Substitutions in a minibinder against a PadR family regulator

The target is a DNA-binding transcriptional regulator of the PadR family from Haloferacales, possibly a single domain of the protein.

Target sequence: MFELTGFQRDLLYVIAGSDQPSGQEIKERIGKDVGEVNHGRLYPNLDALVEEGLVEKGQQDRRTNYYKISEEGWQAIERRREWEDQYVSLGE

Starting binder sequence: QSLAELLQNADFAYNYTQGYRLYERYLASGGSEAEGLPEEDRFAFEDFRALSPEDQELVRRAAEAAQ

Modelled complex:
């Protein structure tokens, strides 16, 4: 989690808050916040999250993958939230 | 539906780009590296290989633009 780029962390949160999104769905959702993201930037960063074990990748159909947060990914978000609370308390 | 329209979808653009890169490796190997590809990669390879030369060039340009 802490070694991720900001973009990779944003992707992880988008995936965690979604229901097994495709790459196109992830692109659309993250794009509302960070601006348009082309596939050449998107998919290498998704694959990095899969390699780190934070995201699981499956095949939705012949040309479309889906992504799902792993148990390790959920735990990484929890550790990040706890770390944030050491410095900023927003919802006690 | 035209290839240009299909490439507006990021999943399809990525899939065709992967097929293009696999096809380049196949040609570079003298036609021997397609054997034993995982099912996903073999589908991408076959999809790209089936395109017309014009459509193959369109995928190549799209892949280079996305870097």
């Amino acid at each position: 989690m802490f070694e991720l780029t900001g973009f990779q962390r944003d992707l992880l949160y988008v995936i965690a808050g979604s229901d097994q999104p495709s790459g196109q769905e992830i692109k659309e959702r993250i794009g509302k916040d960070v601006g348009e993201v082309n596939h050449g930037r998107l998919y290498p960063n998704l694959d990095a999250l899969v390699e780190e074990g934070l995201v699981e990748k499956g095949q939705q159909d012949r040309r479309t993958n889906y992504y799902k947060i792993s148990e390790e990914g959920w735990q990484a978000i929890e550790r990040r939230r706890e770390w944030e609370d050491q410095y900023v308390s927003l919802g006690e | 539906q035209s290839l240009a329209e299909l490439l507006q979808n990021a999943d399809f653009a990525y899939n065709y780009t992967q097929g293009y890169r696999l096809y380049e490796r196949y040609l570079a190997s003298g036609g021997s590296e397609a054997e034993g590809l995982p099912e996903e990669d073999r589908f991408a390879f076959e999809d790209f290989r089936a395109l017309s030369p014009e459509d193959q060039e369109l995928v190549r340009r799209a892949a280079e633009a996305a870097q």

All structures and changes in binding described here are computer predictions rather than laboratory measurements.

The first mutant is D47E, in helix 3 of the binder. The starting design has no reliable placement on the target, so D47 has no known partners. Predicted binding is reduced. The mutant keeps the charge and adds one methylene, but it too lacks a dependable pose, leaving the loss unexplained. The starting sequence remains the working design.

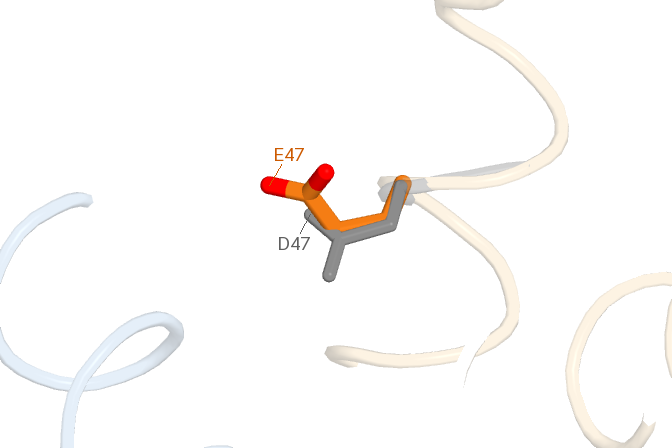
D47E, with the old binder overlaid on the new pose and no target residue near enough to draw; close-ups show old side chains in gray, new ones in orange and target residues in blue. Only one of the repeated predictions is pictured each time, with dashes for its possible hydrogen bonds; some don't hold up in repeat predictions, and the text doesn't count them.

D11Q/Y16I removes a charge and an aromatic ring from helix 2, neither with assignable contacts. The result is a predicted loss. The complex stays uncertain, and the effects of the two substitutions cannot be separated.

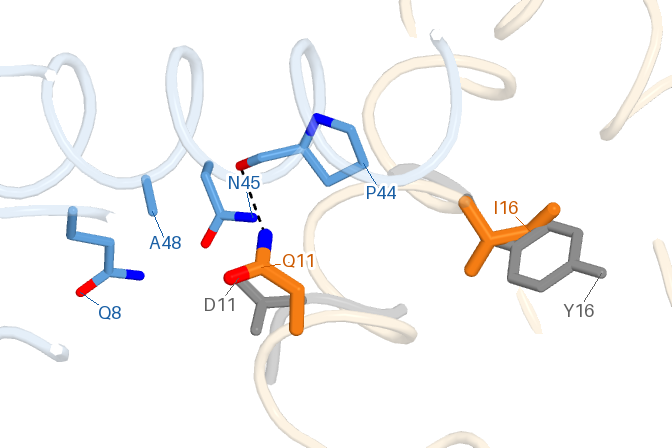
D11Q/Y16I, with the old binder overlaid on the new pose, beside target Q8, P44, N45 and A48.

D11L changes the same aspartate alone, this time to a hydrophobic residue. Predicted binding is reduced, and no clear pose emerges. Both mutants lacking D11 fare worse, which suggests that its short, charged side chain is useful.

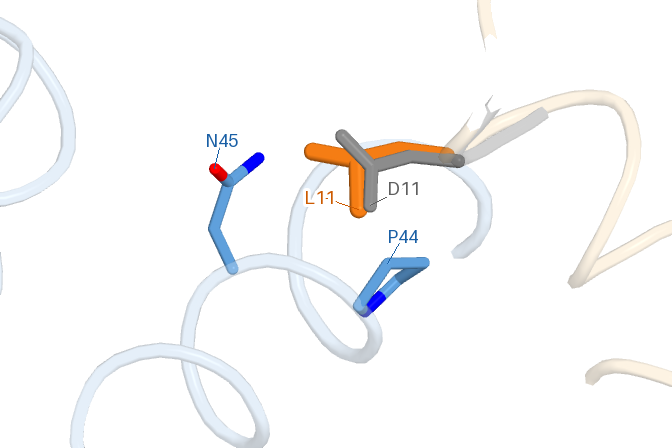
D11L, with the old binder overlaid on the new pose, beside target P44 and N45.

A66L enlarges an alanine with no established partner at the end of helix 4. Predicted binding is essentially unchanged. The added hydrophobic surface does not settle the binder on the target, and A66 stays.

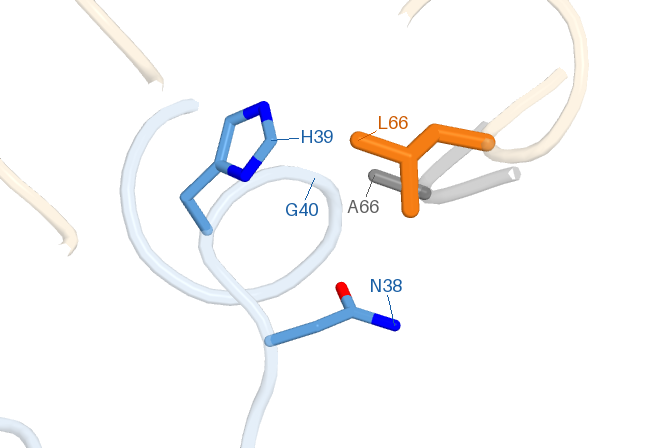
A66L with target N38, H39 and G40.

F43R puts a positive charge in helix 3 in place of a phenylalanine whose contacts are unknown. This gives a predicted loss. With the placement still unresolved, lost packing cannot be distinguished from an unwelcome charge.

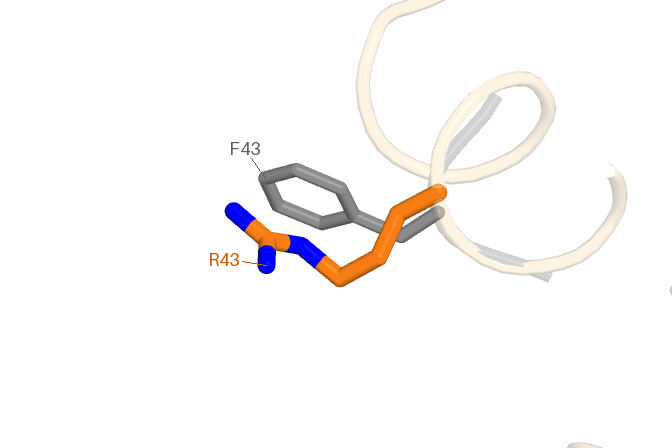
F43R, with the old binder overlaid on the new pose and no target residue in range.

A62T adds a hydroxyl and a branch to another helix 4 alanine without known contacts. Predicted binding stays about level. T62 grazes target H39, apparently too lightly to matter, and is not kept.

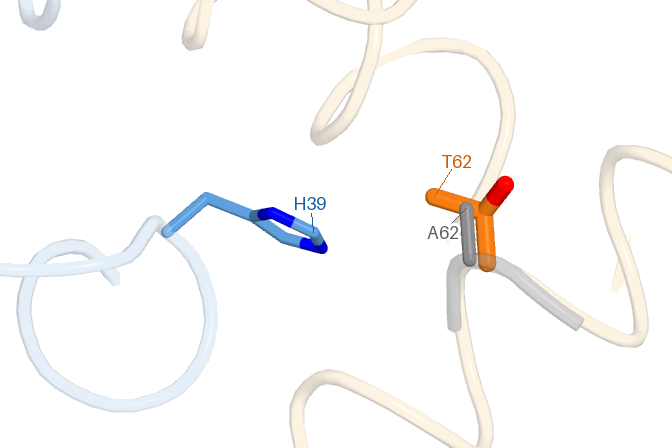
A62T with target H39.

N15D turns a helix 2 amide, also without assigned partners, into an acid of similar shape. Predicted binding is reduced. The charge may be unsuitable here, but there is no trustworthy pose to show why.

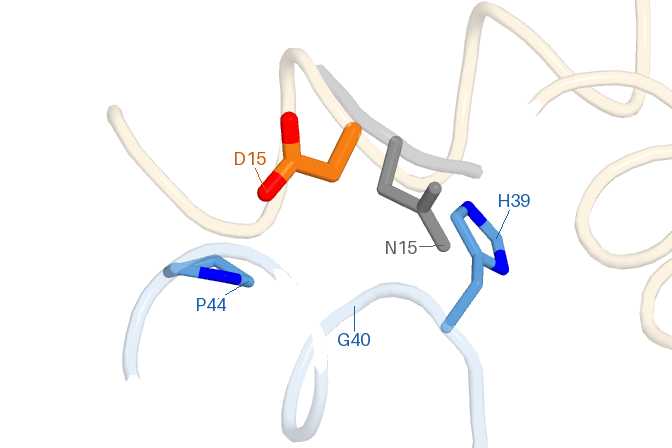
N15D, with the old binder overlaid on the new pose, beside target H39, G40 and P44.

T17L replaces a small polar residue in helix 2, whose contacts are likewise undefined. A predicted loss follows. Leucine generally suits helices better than threonine, yet the binder remains poorly placed and no contact explains the result.

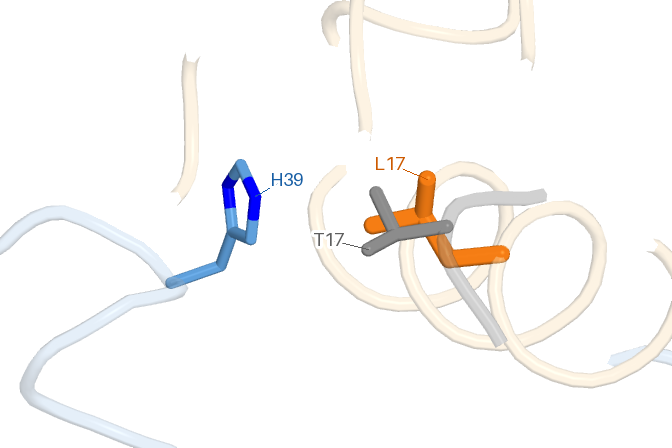
T17L with target H39.

D47S returns to the helix 3 aspartate, shortening it and removing its charge. Predicted binding is again reduced, with the pose uncertain. Since glutamate also fares worse, both length and charge may matter at this position.

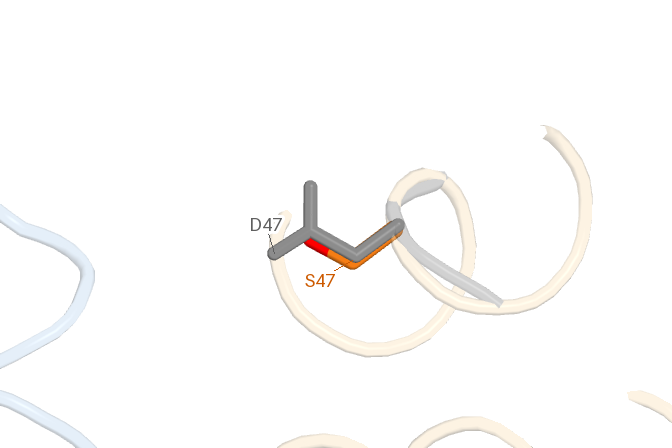
D47S, with the old binder overlaid on the new pose and no target residue nearby.

L6E places an acid in helix 1, where the leucine has no identifiable partner. Predicted binding is improved. The binder now has a defined pose in which E6 forms a salt bridge with R63, in a target loop. Leucine cannot pair with that positive charge, so the bridge plausibly helps fix the binder's orientation. L6E becomes the working design.

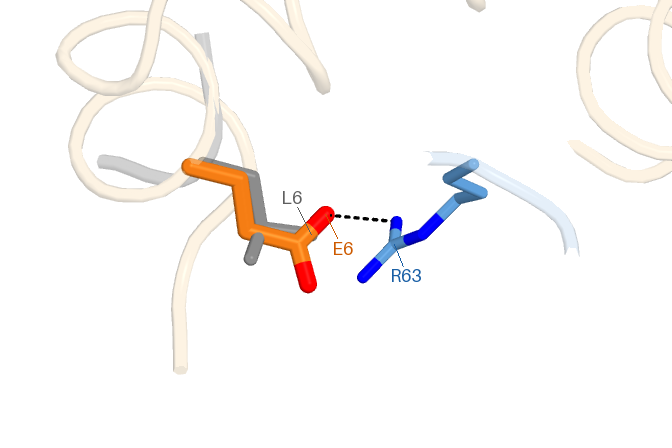
L6E with target R63.

F12Y/N15V alters two helix 2 residues that both lie against target R63 in the working design. Predicted binding is reduced, and the pose becomes uncertain again. The added hydroxyl could disturb packing around the arginine, or the branched valine could suit the helix poorly; the pair does not distinguish these possibilities.

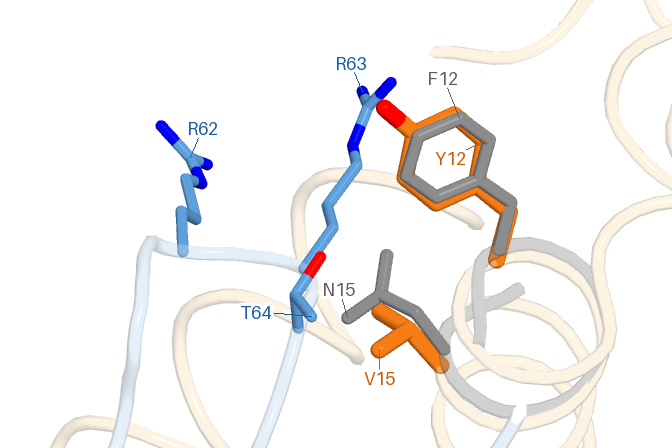
F12Y/N15V with target R62, R63 and T64.

Y14W changes a helix 2 tyrosine that rests against Y43, on a target helix. The predicted loss is large. No reliable pose remains from which to read the tryptophan's contacts. This design may be unable to accommodate the different ring, but the cause is not visible.

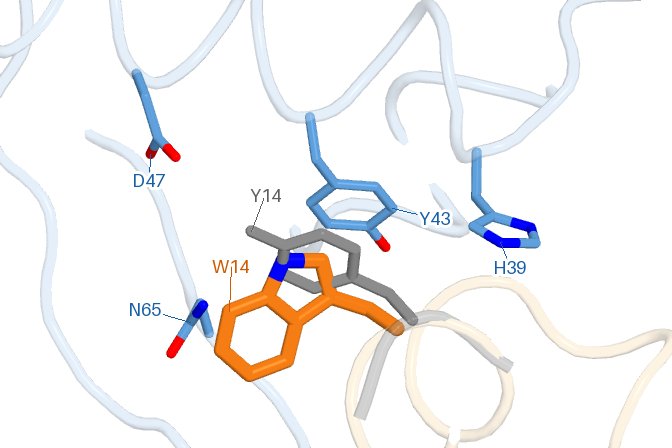
Y14W overlaid on the earlier design's pose, with target H39, Y43, D47 and N65.

Y14V/F43T replaces two binder aromatics with small branched residues. Y14 contacts target Y43, while F43 lies against target R62. Predicted binding is greatly reduced, and the placement is lost. Giving up broad packing surfaces at two sites is a likely reason, though neither substitution can be blamed alone.

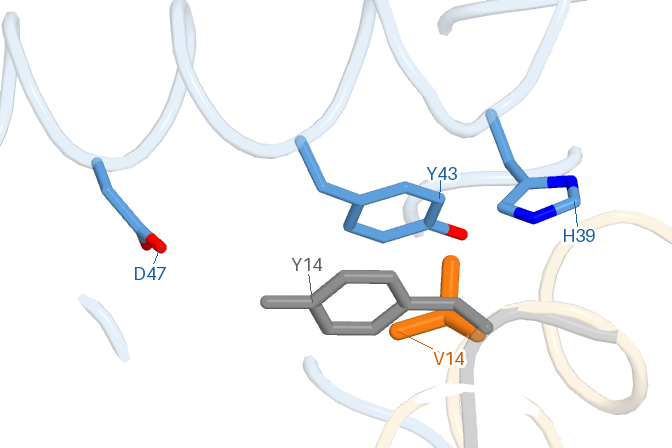
Y14V overlaid on the earlier design's pose, with target H39, Y43 and D47.

A13Y puts a ring in helix 2 where the alanine's methyl group meets target H39. The outcome is a predicted loss, with no dependable pose. An alanine already in contact probably leaves too little room for tyrosine.

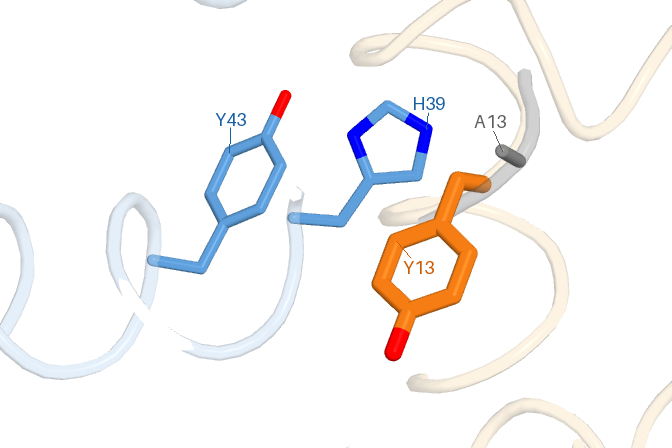
A13Y with target H39 and Y43.

A10T alters a helix 2 residue that sits against target Q24 and hydrogen bonds to it through the binder backbone. Predicted binding is sharply reduced, and the binder no longer has a clear placement. A backbone hydrogen bond requires a close approach, which the branched threonine may obstruct.

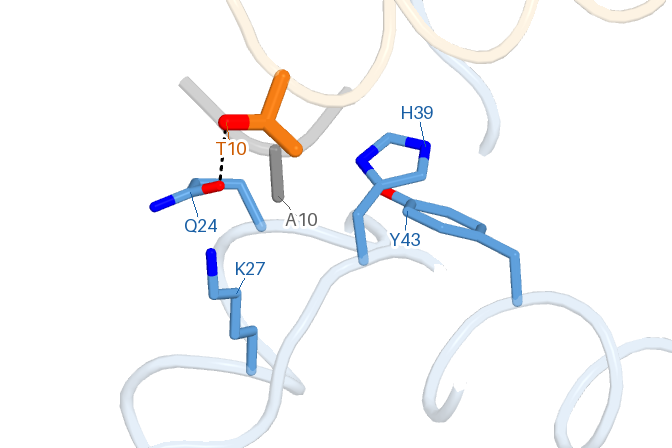
A10T with target Q24, K27, H39 and Y43.

N15Q/F43V changes the binder residues that lean on target R63 and R62, respectively. Predicted binding is about unchanged. Q15 and V43 each retain the same partner, suggesting that a longer amide and a smaller hydrophobic group can together do much the same job. The working design still carries only L6E.

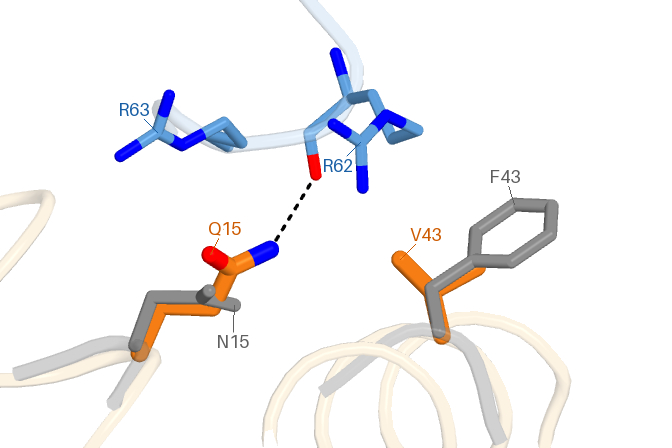
N15Q/F43V with target R62 and R63.

N15H/E40Q combines substitutions in helices 2 and 3. N15 contacts target R63, and E40 only brushes target K57, Q59 and N65. There is a large predicted gain. H15 stays against R63, while Q40 now packs with Q59 and hydrogen bonds to N65, both on target strands. An amide can donate as well as accept hydrogen bonds, which may suit these neutral polar partners, and the histidine ring may give the arginine a broader surface. Neither substitution is tested alone, so the credit belongs to the pair. Both join L6E in the working design.

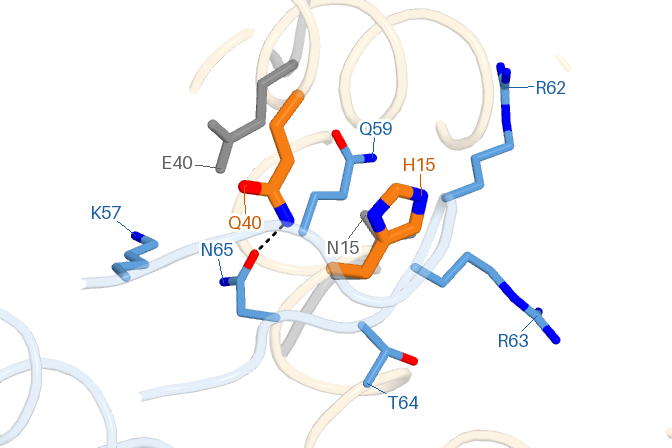
N15H/E40Q with target K57, Q59, R62, R63, T64 and N65.

Y14W is now made in this updated working design, where Y14 lies against target Y43 and hydrogen bonds to target D47. Predicted binding is improved, and the substitution is kept. W14 gives up the hydrogen bond but spreads across target H39, Y43 and P44, and binder A66 gains a contact with target N38. The wider indole surface probably more than repays the lost bond. The same substitution causes a large predicted loss without N15H/E40Q, so its value depends on the surrounding sequence. Perhaps that pair holds the binder in a position where the larger ring can fit.

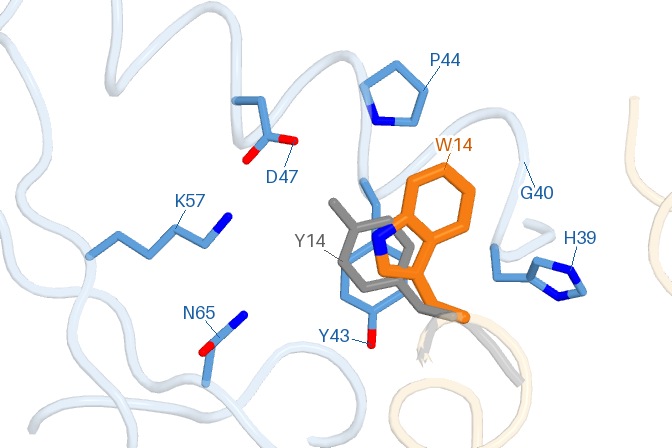
Y14W with target H39, G40, Y43, P44, D47, K57 and N65.

The best design overall is L6E/Y14W/N15H/E40Q, with a confidently modelled interface and predicted binding far better than at the start.

Final binder sequence: QSLAEELQNADFAWHYTQGYRLYERYLASGGSEAEGLPEQDRFAFEDFRALSPEDQELVRRAAEAAQ

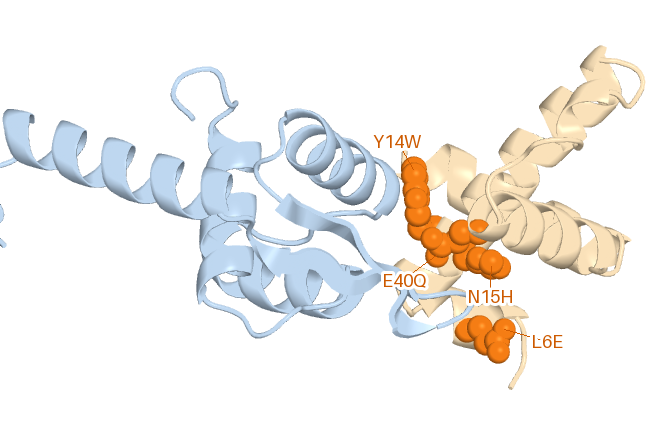
The final complex, with the target in pale blue, the binder in pale orange and side chains that differ from the start as orange spheres.

The predictions favor a binder whose helix 2 fits closely against the target around Q24, H39 and Y43. Binder positions 10 and 13 do best as alanine, with the A10 backbone hydrogen bonding to target Q24 and Y43; threonine at 10 and tyrosine at 13 are to be avoided. Binder D11 hydrogen bonds to target S22 and Y43 and to the backbone of G23 and Q24, a network that may explain the earlier predicted losses on replacing it. Position 14 favors an aromatic ring, with tryptophan preferred only once H15 and Q40 are present.

At the target's arginine loop, the predictions favor acids combined with packing surfaces. Target R63 takes a salt bridge from binder E6, packing from F12 and H15, and a hydrogen bond from Y16. Target R62 pairs with binder E46 and D47 and lies against F43. In hindsight, these contacts could explain why D47S and F43R fare poorly: one removes a complementary charge and the other brings in a repelling one. Acids are not welcome everywhere, however, as N15D and even D47E give predicted losses in the starting design. Beside the loop, the favored design offers target Q59 and N65 a neutral amide at binder position 40, alongside histidine at 15, while the larger residues tried at 62 and 66 in helix 4 bring no predicted gain.